The target is the putative regulatory protein HXX08_05620 from a Chloroflexota bacterium, possibly a single domain of it.

Target sequence: MKTSAGNEPQEGEINQPALYRNTPRLPDPEFVSVGFGGQVAMNRVLALLTPDTAPVRRLLHDARDKGLLIDATYGRKTRAVLVLDTGHVLAAALTPDTITGRYQQKQSR

Starting nanobody (VHH), numbered sequentially like the target: DVQLVESGGGLVQPGGSLRLSCAASESTFSNYPMAWYRQGPGEQRELVAVITISSFGLYADSVKGRFTISRDNAKNMVYLLMSNLRPEDTAVYYCNRLHSDPWGQGTQVTVSS

Predicted structure:
Amino acid sequence: MKTSAGNEPQEGEINQPALYRNTPRLPDPEFVSVGFGGQVAMNRVLALLTPDTAPVRRLLHDARDKGLLIDATYGRKTRAVLVLDTGHVLAAALTPDTITGRYQQKQSR
Amino acid sequence: DVQLVESGGGLVQPGGSLRLSCAASESTFSNYPMAWYRQGPGEQRELVAVITISSFGLYADSVKGRFTISRDNAKNMVYLLMSNLRPEDTAVYYCNRLHSDPWGQGTQVTVSS
Repeated sequence: MKTSAGNEPQEGEINQPALYRNTPRLPDPEFVSVGFGGQVAMNRVLALLTPDTAPVRRLLHDARDKGLLIDATYGRKTRAVLVLDTGHVLAAALTPDTITGRYQQKQSR
Repeated sequence: DVQLVESGGGLVQPGGSLRLSCAASESTFSNYPMAWYRQGPGEQRELVAVITISSFGLYADSVKGRFTISRDNAKNMVYLLMSNLRPEDTAVYYCNRLHSDPWGQGTQVTVSS
């Protein structure tokens, strides 16, 4: 049991969440559906996560407590957690694979 | 105007560790995600890690498993713990808010035998 407690991220033995992009400037916005007529600008998304680990579930709870949760599930089960560069966290009822699949289709030639 | 002061860089051997610190002059610091960037010789500045308002860390693929970002909002500090350093980690490291133009002087990290 070598994990840190509290709000700090875990060191490298745990798969750390990856940044979706690592450029310092915003690219042009690309809007992708997150379900129920909602859309998100993918250029604002830092990460797409599943809520299947304790750190991600805690992130959701902390975001709600701070008024930073954008709940786009409309009462359905949360299947994706999108971390935004504004500090907001968006909960969606679509999976990360579904959202990235829609984004990839918009990126086609 | 926010002032950002990076420190903790230095010369280290491959496999070594360093802890970078970032001090911000502005007390509203805790209201924003904070980030570490780096710029290698002849390279564009690249995002390395982000820490959210909820202290949740996100990492570039090149540093996952080796770097850890953290923050101390009471002290207006952000940290980057760098472990298992490689020559390609050599760069000037900067902290900032995301998408913000004012930059500090940065702190040089050199990984060389």

All structures and binding effects here are computed predictions, not laboratory measurements.

Predicted binding after Ser55→Trp/Leu98→Ile/His99→Gln is worse than that of the parent, the best design so far, which here is the starting nanobody. In CDR2, Trp55 gains packing against target Pro55 and Arg58. In CDR3, however, Ile98 loses target Leu46, and Gln99 gives up the histidine's contact with target Leu26 and hydrogen bond to Asp85. The pose shifts and binder Tyr37 leaves target Pro24, so the losses around CDR3 probably outweigh the gain.

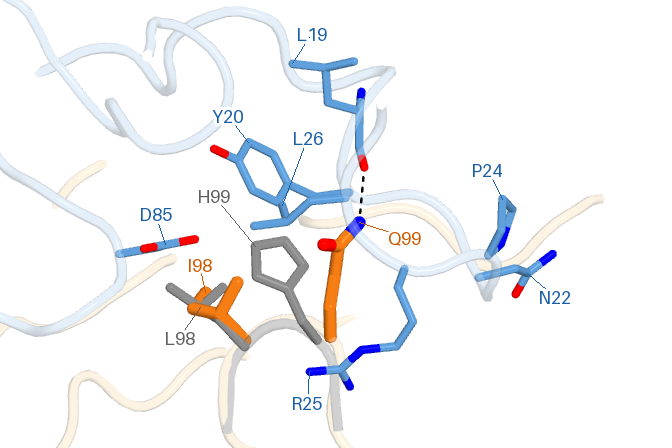
Leu98→Ile/His99→Gln near target Leu26 and Asp85, with the old binder laid onto the new pose, old side chains in gray, new ones in orange and target residues in blue. Only one of the repeated predictions is pictured each time, with dashes for its possible hydrogen bonds; a bond that most other predictions lack is treated as absent in the text.

Val50→Met/Phe56→Met/Gly57→Trp, all in CDR2, comes out as a large loss for predicted binding. The mutant has no reliable docked structure. In the parent, Val50 touches target Leu19, and Phe56 lies against target Pro17, Leu49, Pro55, Val56 and Leu59. A flexible methionine may fill that hydrophobic patch less well, and tryptophan may crowd the neighboring glycine position.

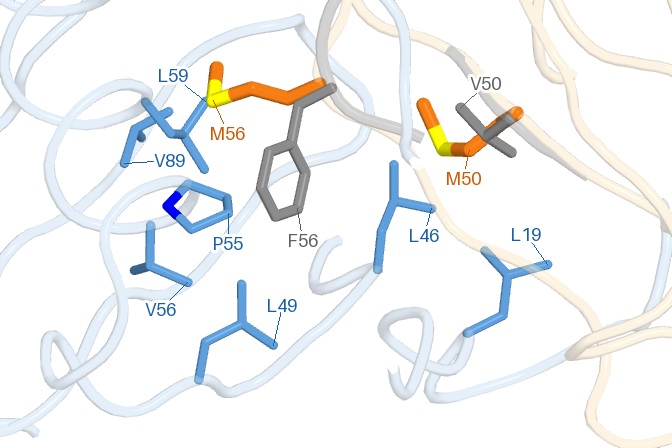
Val50→Met/Phe56→Met laid onto the parent's pose, near target Leu19, Leu49 and Leu59.

The Ile53→Tyr/Tyr59→Asn change hurts predicted binding. Tyr53 keeps target Leu68 and trades Gly87 for Lys66. Asn59 retains the main-chain hydrogen bonds to target Pro17 and Leu19 but lacks the tyrosine's packing on Gln16. Hydrogen bonding to target Gln16 moves from the binder's framework residues Gly65 and Phe67 to Ile69, and binder His99 loses target Leu26. Either substitution could be responsible.

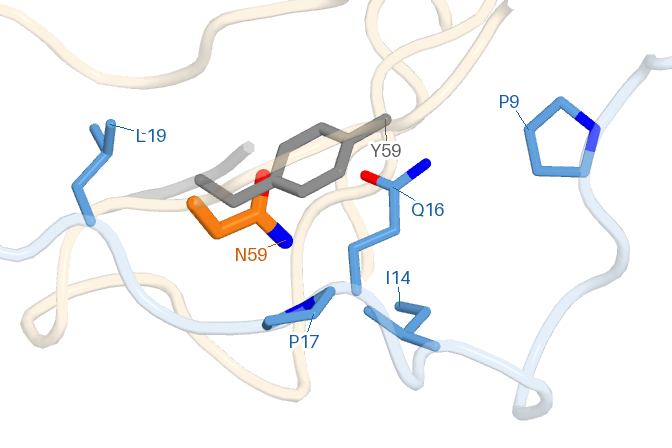
Tyr59→Asn beside target Gln16, Pro17 and Leu19.

The binder carrying Ser55→His/Leu58→Asp/Tyr59→Phe is predicted to underperform the parent by a wide margin. It cannot be placed on the target with confidence. The likeliest cause is Asp58, since the leucine it replaces sits among target Pro17, Leu19, Leu46, Ala47 and Val83, where burying a charge would be costly. Binder Ser55 has no stable contact to lose, and Phe59 removes only a hydroxyl.

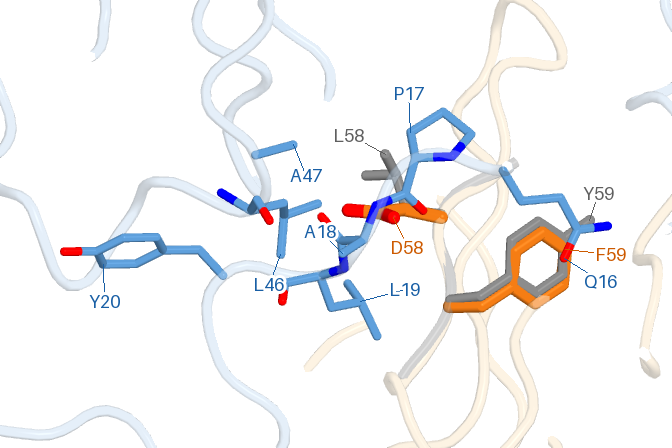
Leu58→Asp/Tyr59→Phe laid onto the parent's pose, near target Pro17, Leu19, Leu46 and Ala47.

Binding-wise, the Phe56→Tyr/Gly57→Pro/Tyr59→Phe mutant is predicted to be severely impaired. No dependable pose emerges. Tyr56 would bring a hydroxyl to the hydrophobic patch around target Leu49 and Leu59. Pro57 would restrict the backbone just before the binder's hydrogen bonds to target Pro17 and Leu19. Both are plausible causes.

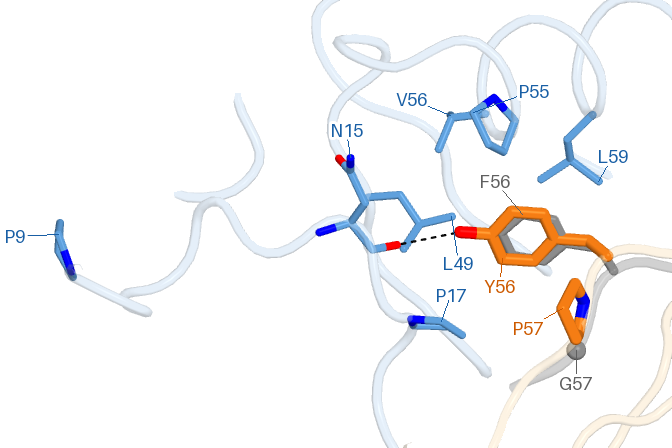
Phe56→Tyr/Gly57→Pro near target Pro17, Leu49 and Leu59.

Predicted binding after Ile53→Met/Ser54→Gln/Leu58→Met is better than that of the parent. Ser54 touches only target Asp62, whereas the longer Gln54 also reaches Leu59, Ala63 and Leu68. Met53 keeps the isoleucine's contacts. Met58 lets go of target Pro17 but stays against Leu19, Leu46, Ala47 and Val83, while binder Val50 gains target Leu46 and Phe56 gains Val83. Wider coverage of the target helix may explain the gain, though it is not tested separately. This mutant becomes the parent.

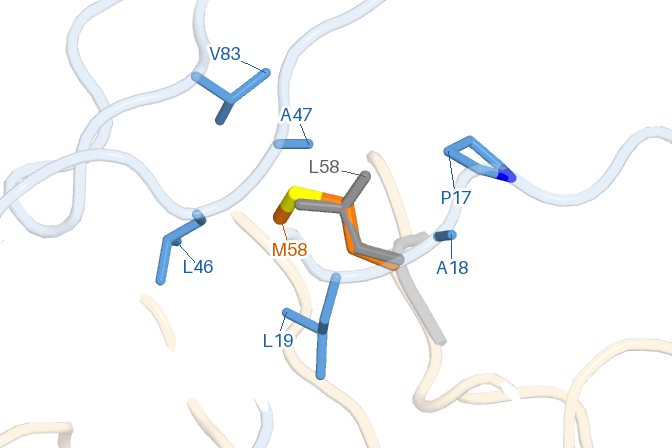
Leu58→Met among target Leu19, Leu46, Ala47 and Val83.

Gln54→Ala/Met58→Ile/His99→Tyr amounts to a major predicted loss for binding. Ala54 only grazes target Asp62 and Lys66, apparently too short to cover the helix. Ile58 keeps the methionine's partners and adds target Ala18, but binder Val50 loses target Leu19. Tyr99 rests on target Leu26 and Asp85 without the histidine's hydrogen bond. The retreat from the helix is the most evident cost.

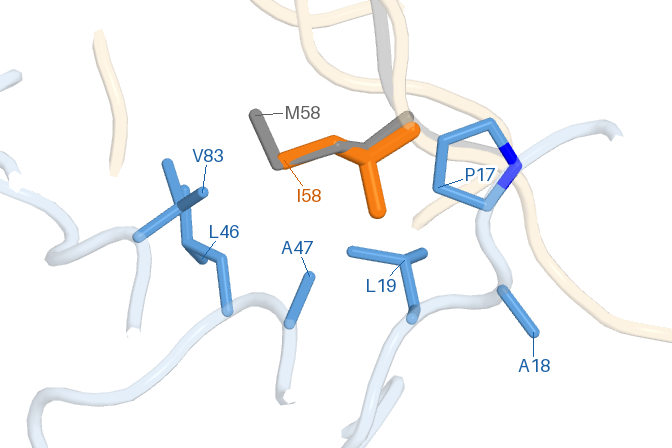
Met58→Ile near target Ala18, Leu19, Leu46 and Val83.

The Gln54→Val/Met58→Phe/Tyr59→Asn change sharply hurts computed binding. Val54 touches target Asp62 and Lys66 but misses Leu59, Ala63 and Leu68. Phe58 gains target Pro17 and loses Leu46, and binder Phe56 comes away from target Val83, suggesting that the extra ring disturbs the hydrophobic packing. Asn59 again keeps its main-chain bonds while losing target Gln16.

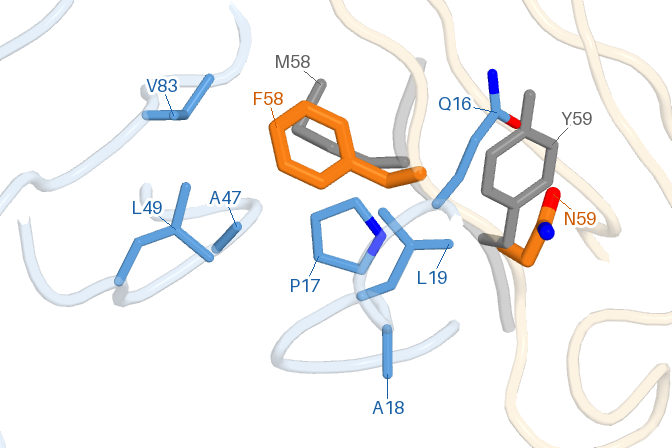
Met58→Phe/Tyr59→Asn near target Gln16, Pro17, Leu19 and Val83.

With Gln54→Lys/Phe56→Leu/Gly57→Ser, the binder is expected to fall far short of the parent. Its position on the target is unresolved. Lys54 might pair with target Asp62, but would also sit near target Lys66 and nonpolar Leu59 and Leu68. Leu56 offers less surface than the phenylalanine ring, and Ser57 removes glycine's backbone freedom. Any of these could contribute.

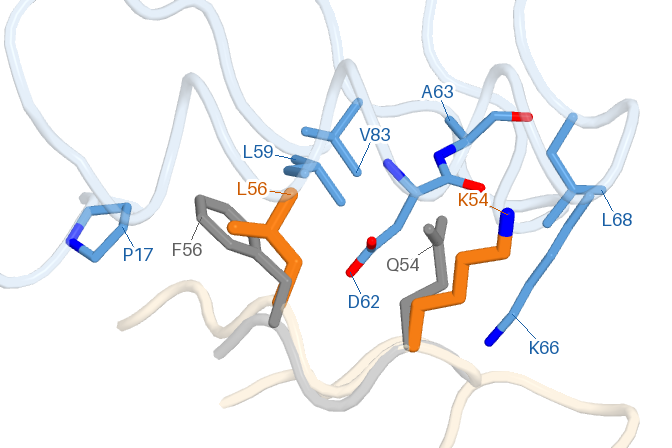
Gln54→Lys/Phe56→Leu laid onto the parent's pose, near target Leu59, Asp62, Lys66 and Val83.

In predicted binding, the Met58→Phe/Tyr59→Met/Leu98→Asn mutant is badly impaired. It yields no trustworthy complex. Both Met58 and Leu98 of the parent touch target Leu46, so a rigid ring at one position and a polar amide at the other may spoil that shared contact. Met59 also removes the ring that lies against target Gln16.

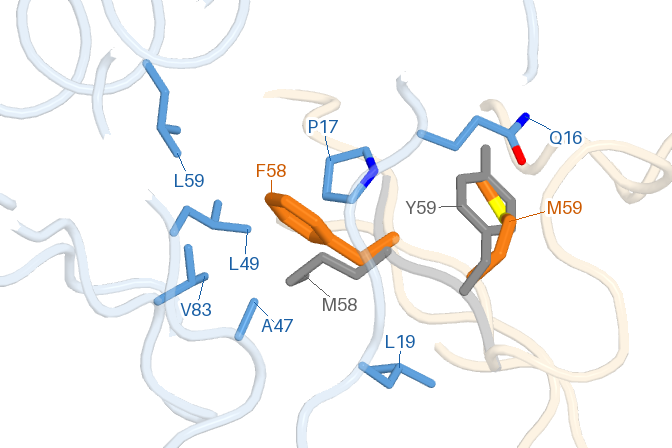
Met58→Phe/Tyr59→Met laid onto the parent's pose, near target Gln16, Leu19 and Val83.

Binding after Gln54→Ile/His99→Tyr is predicted to be better than the parent's. Ile54 keeps target Leu59, Asp62, Ala63 and Leu68 and adds Lys66, presenting a nonpolar side chain to the helix. Tyr99 gives up the hydrogen bond to target Asp85 but spreads across Pro24, Arg25, Leu26 and Asp85. The broader packing seems to outweigh binder Phe56 losing target Pro55 and Val56, and Val50 losing Leu46. Tyr99 also appears in the much weaker Ala54/Ile58 mutant, so it does not guarantee a gain. Both substitutions are carried forward.

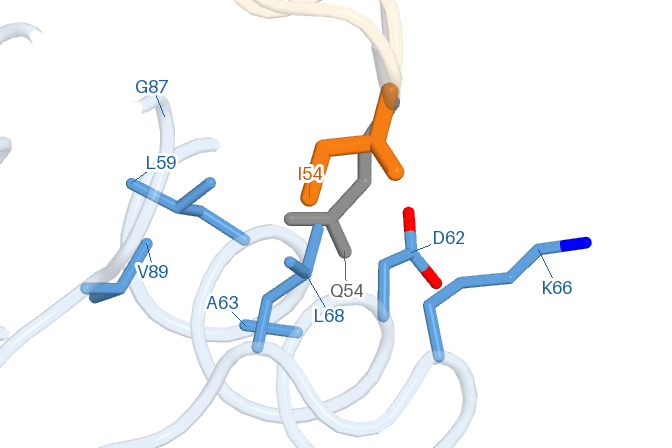
Gln54→Ile against target Leu59, Asp62, Ala63, Lys66 and Leu68.

Met53→Leu/Ile54→Val registers as a loss for predicted binding. Leu53 drops target Gly87 and only brushes Leu68. Val54, a methylene smaller than isoleucine, again holds just target Asp62 and Lys66, and binder Tyr37 loses target Pro24. Hydrophobic character alone appears insufficient here without the reach to meet target Leu59 and Ala63.

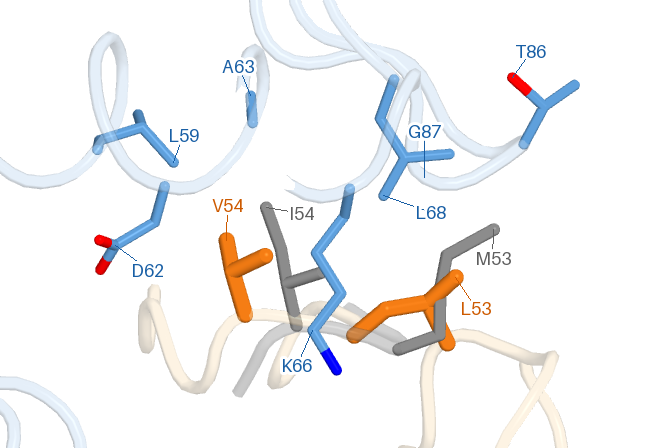
Met53→Leu/Ile54→Val near target Leu59, Asp62, Lys66 and Leu68.

The Pro33→Thr/Met53→Ile/Tyr59→Val change helps predicted binding. In CDR1, Thr33 replaces proline's packing on target Thr86 with a hydrogen bond to the backbone of target Asp85. Ile53, the starting residue restored, touches target Leu68, which binder Ile54 releases. Val59 loses target Gln16 but preserves the main-chain bonds to Pro17 and Leu19. In the framework, binder Thr68 and Ile69 take over from Gly65 and Phe67 at target Gln16, and Lys64 gains target Pro17. The new hydrogen bond and this rearrangement may both contribute, and the mutant becomes the parent.

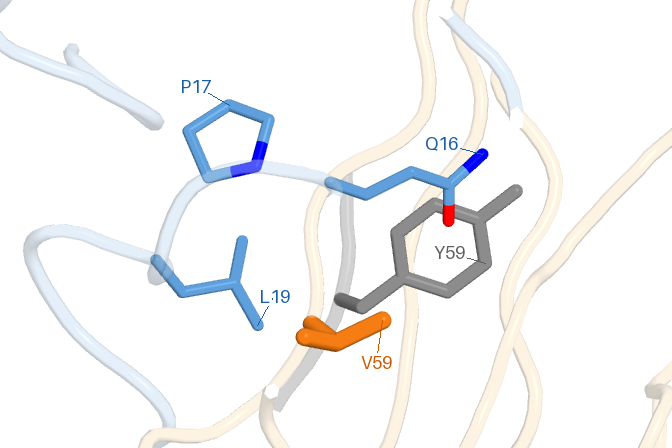
Tyr59→Val beside target Gln16, Pro17 and Leu19.

The binder carrying Thr52→Lys/Met58→Asn/Tyr99→Val greatly underperforms the parent in the prediction. No convincing bound arrangement is found. Lys52 puts a long, charged chain where threonine lies against target Gly87. Asn58 brings a polar group into the hydrophobic site around target Leu19 and Val83, and Val99 is probably too small to span target Pro24, Arg25 and Leu26.

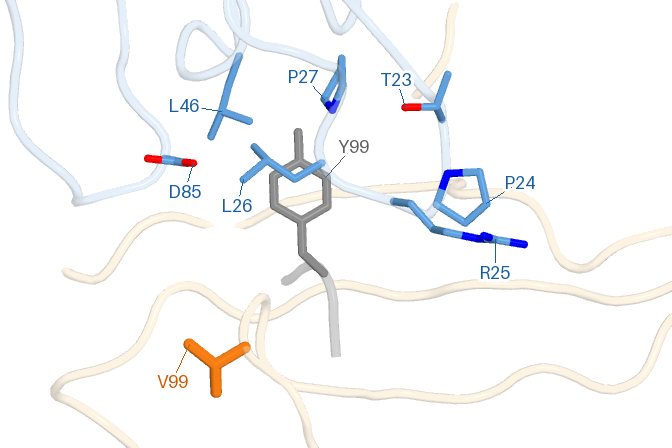
Tyr99→Val laid onto the parent's pose, near target Pro24, Arg25 and Leu26.

As for binding, the Phe56→Gly/Gly57→Tyr/Tyr99→Ile mutant is computed to be heavily impaired. Its docking is too uncertain to assign contacts. Gly56 removes the ring that meets target Pro17, Leu49, Leu59 and Val83, and a tyrosine one position along is unlikely to point the same way. Ile99 also takes away the flat surface covering the target's Pro24 to Leu26 loop.

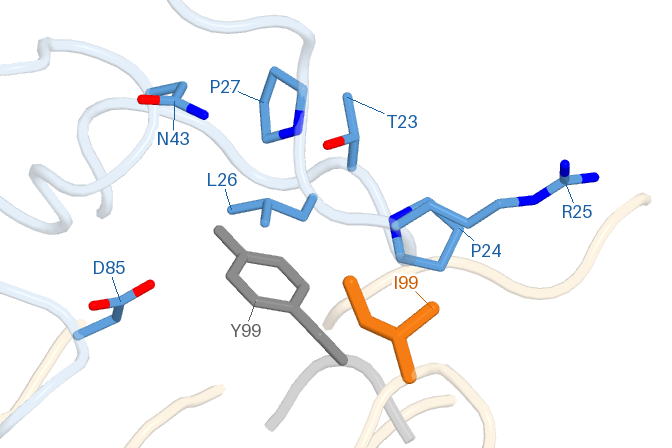
Tyr99→Ile laid onto the parent's pose, near target Pro24, Arg25, Leu26 and Asp85.

Modelled binding after Ile53→Leu/Leu98→Met is worse than that of the parent. Leu53 still touches target Leu68, and binder Ile54 regains that contact. Met98, however, loses target Asp85 and only skims Leu46. The contacts therefore point to position 98, although Leu53 also occurs in an earlier weakened mutant and may share the cost.

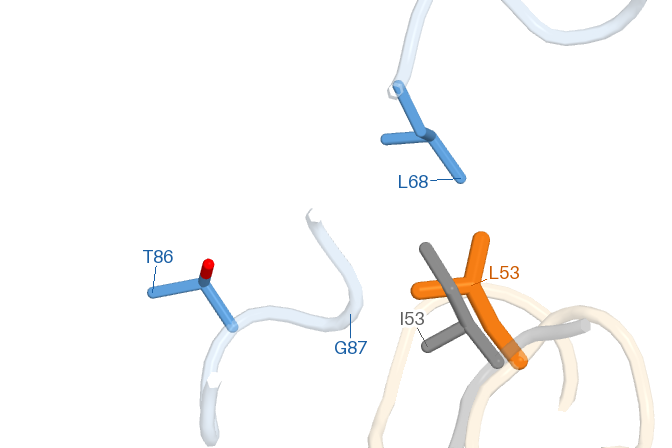
Ile53→Leu near target Leu68, Thr86 and Gly87.

Thr33→Tyr/Ile54→Pro/Leu98→Phe is a steep predicted loss for binding. Tyr33 packs against target Leu46 and Gly87 but forfeits the hydrogen bond to the Asp85 backbone. Pro54 touches only target Asp62, abandoning Leu59, Ala63 and Lys66. Phe98 keeps the leucine's partners. Binder Phe56 trades target Val83 for Pro55 and Val56, and Tyr99 loses target Arg25. The added aromatic bulk does not appear to make up for these losses.

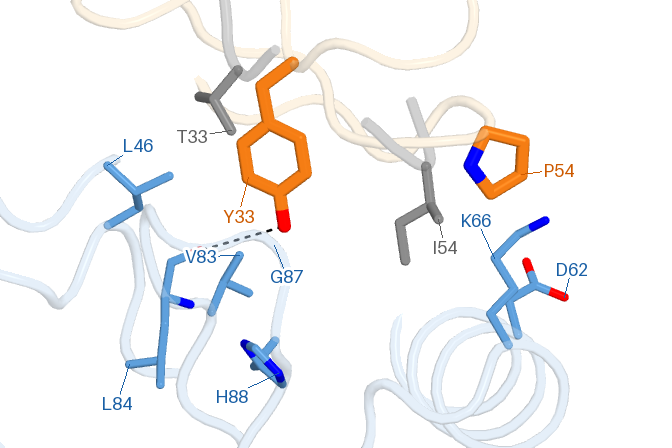
Thr33→Tyr/Ile54→Pro near target Leu46, Asp62, Lys66 and Gly87.

The Gly57→Ser/Val59→Leu change strongly hurts predicted binding. The pose moves, neither new residue holds a lasting contact, and the main-chain bonds to target Pro17 and Leu19 disappear. Binder Leu47 also loses its packing on target Asn22, Phe56 loses target Pro17, and Met58 loses target Ala47. Tyrosine, asparagine and valine at position 59 all support those main-chain bonds, so suspicion falls on losing the glycine, though Leu59 in the binder cannot be excluded.

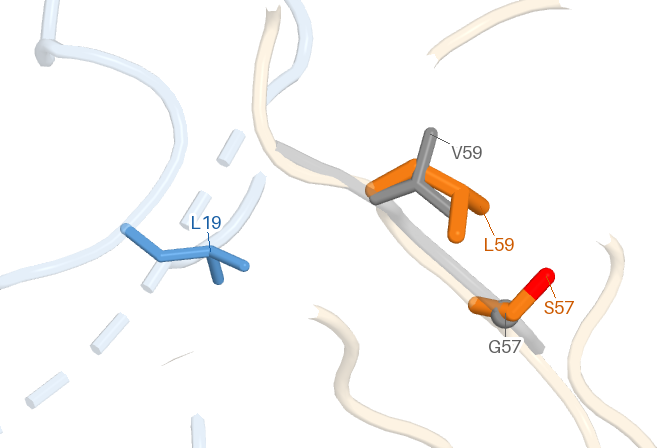
Gly57→Ser/Val59→Leu near target Leu19, with the old binder laid onto the new pose.

The best design overall is the Pro33→Thr/Met53→Ile/Tyr59→Val mutant. It has a confidently modelled interface and is predicted to bind far better than the starting nanobody, from which it differs by Pro33→Thr/Ser54→Ile/Leu58→Met/Tyr59→Val/His99→Tyr.

Its sequence is: DVQLVESGGGLVQPGGSLRLSCAASESTFSNYTMAWYRQGPGEQRELVAVITIISFGMVADSVKGRFTISRDNAKNMVYLLMSNLRPEDTAVYYCNRLYSDPWGQGTQVTVSS

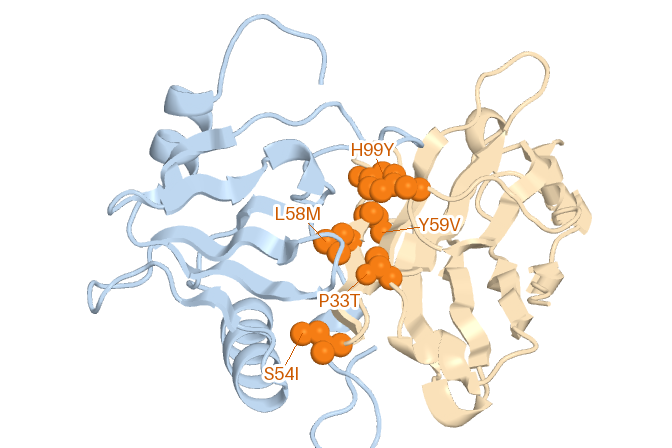
The whole final complex, with the target in pale blue, the binder in pale orange and side chains that differ from the start as orange spheres.

Against this target, the predictions favor a hydrophobic CDR2 held in place by main-chain hydrogen bonds. Binder Phe56 and a methionine or leucine at 58 cover the surface formed by target Pro17, Leu19, Leu46, Ala47, Leu49, Leu59 and Val83. Position 54 favors an uncharged side chain that reaches target Leu59 and Ala63, such as isoleucine or glutamine, with isoleucine or methionine at 53 against target Leu68. Position 59 pairs its backbone with target Pro17 and Leu19 and need not be aromatic. Framework Leu47 similarly pairs with target Asn22, while binder Thr68 and Ile69 hold target Glu13 and Gln16.

Beyond CDR2, the favored binder residues are Thr33 to hydrogen-bond with the target Asp85 backbone, Leu98 against target Leu46 and Asp85, and Tyr99 across target Pro24 to Leu26. The predictions argue against replacing binder Phe56, Gly57 or Leu98, against polar residues, isoleucine or phenylalanine at 58, and against alanine, valine, proline or lysine at 54. Every mutant combines substitutions, so these preferences are inferred from recurring patterns.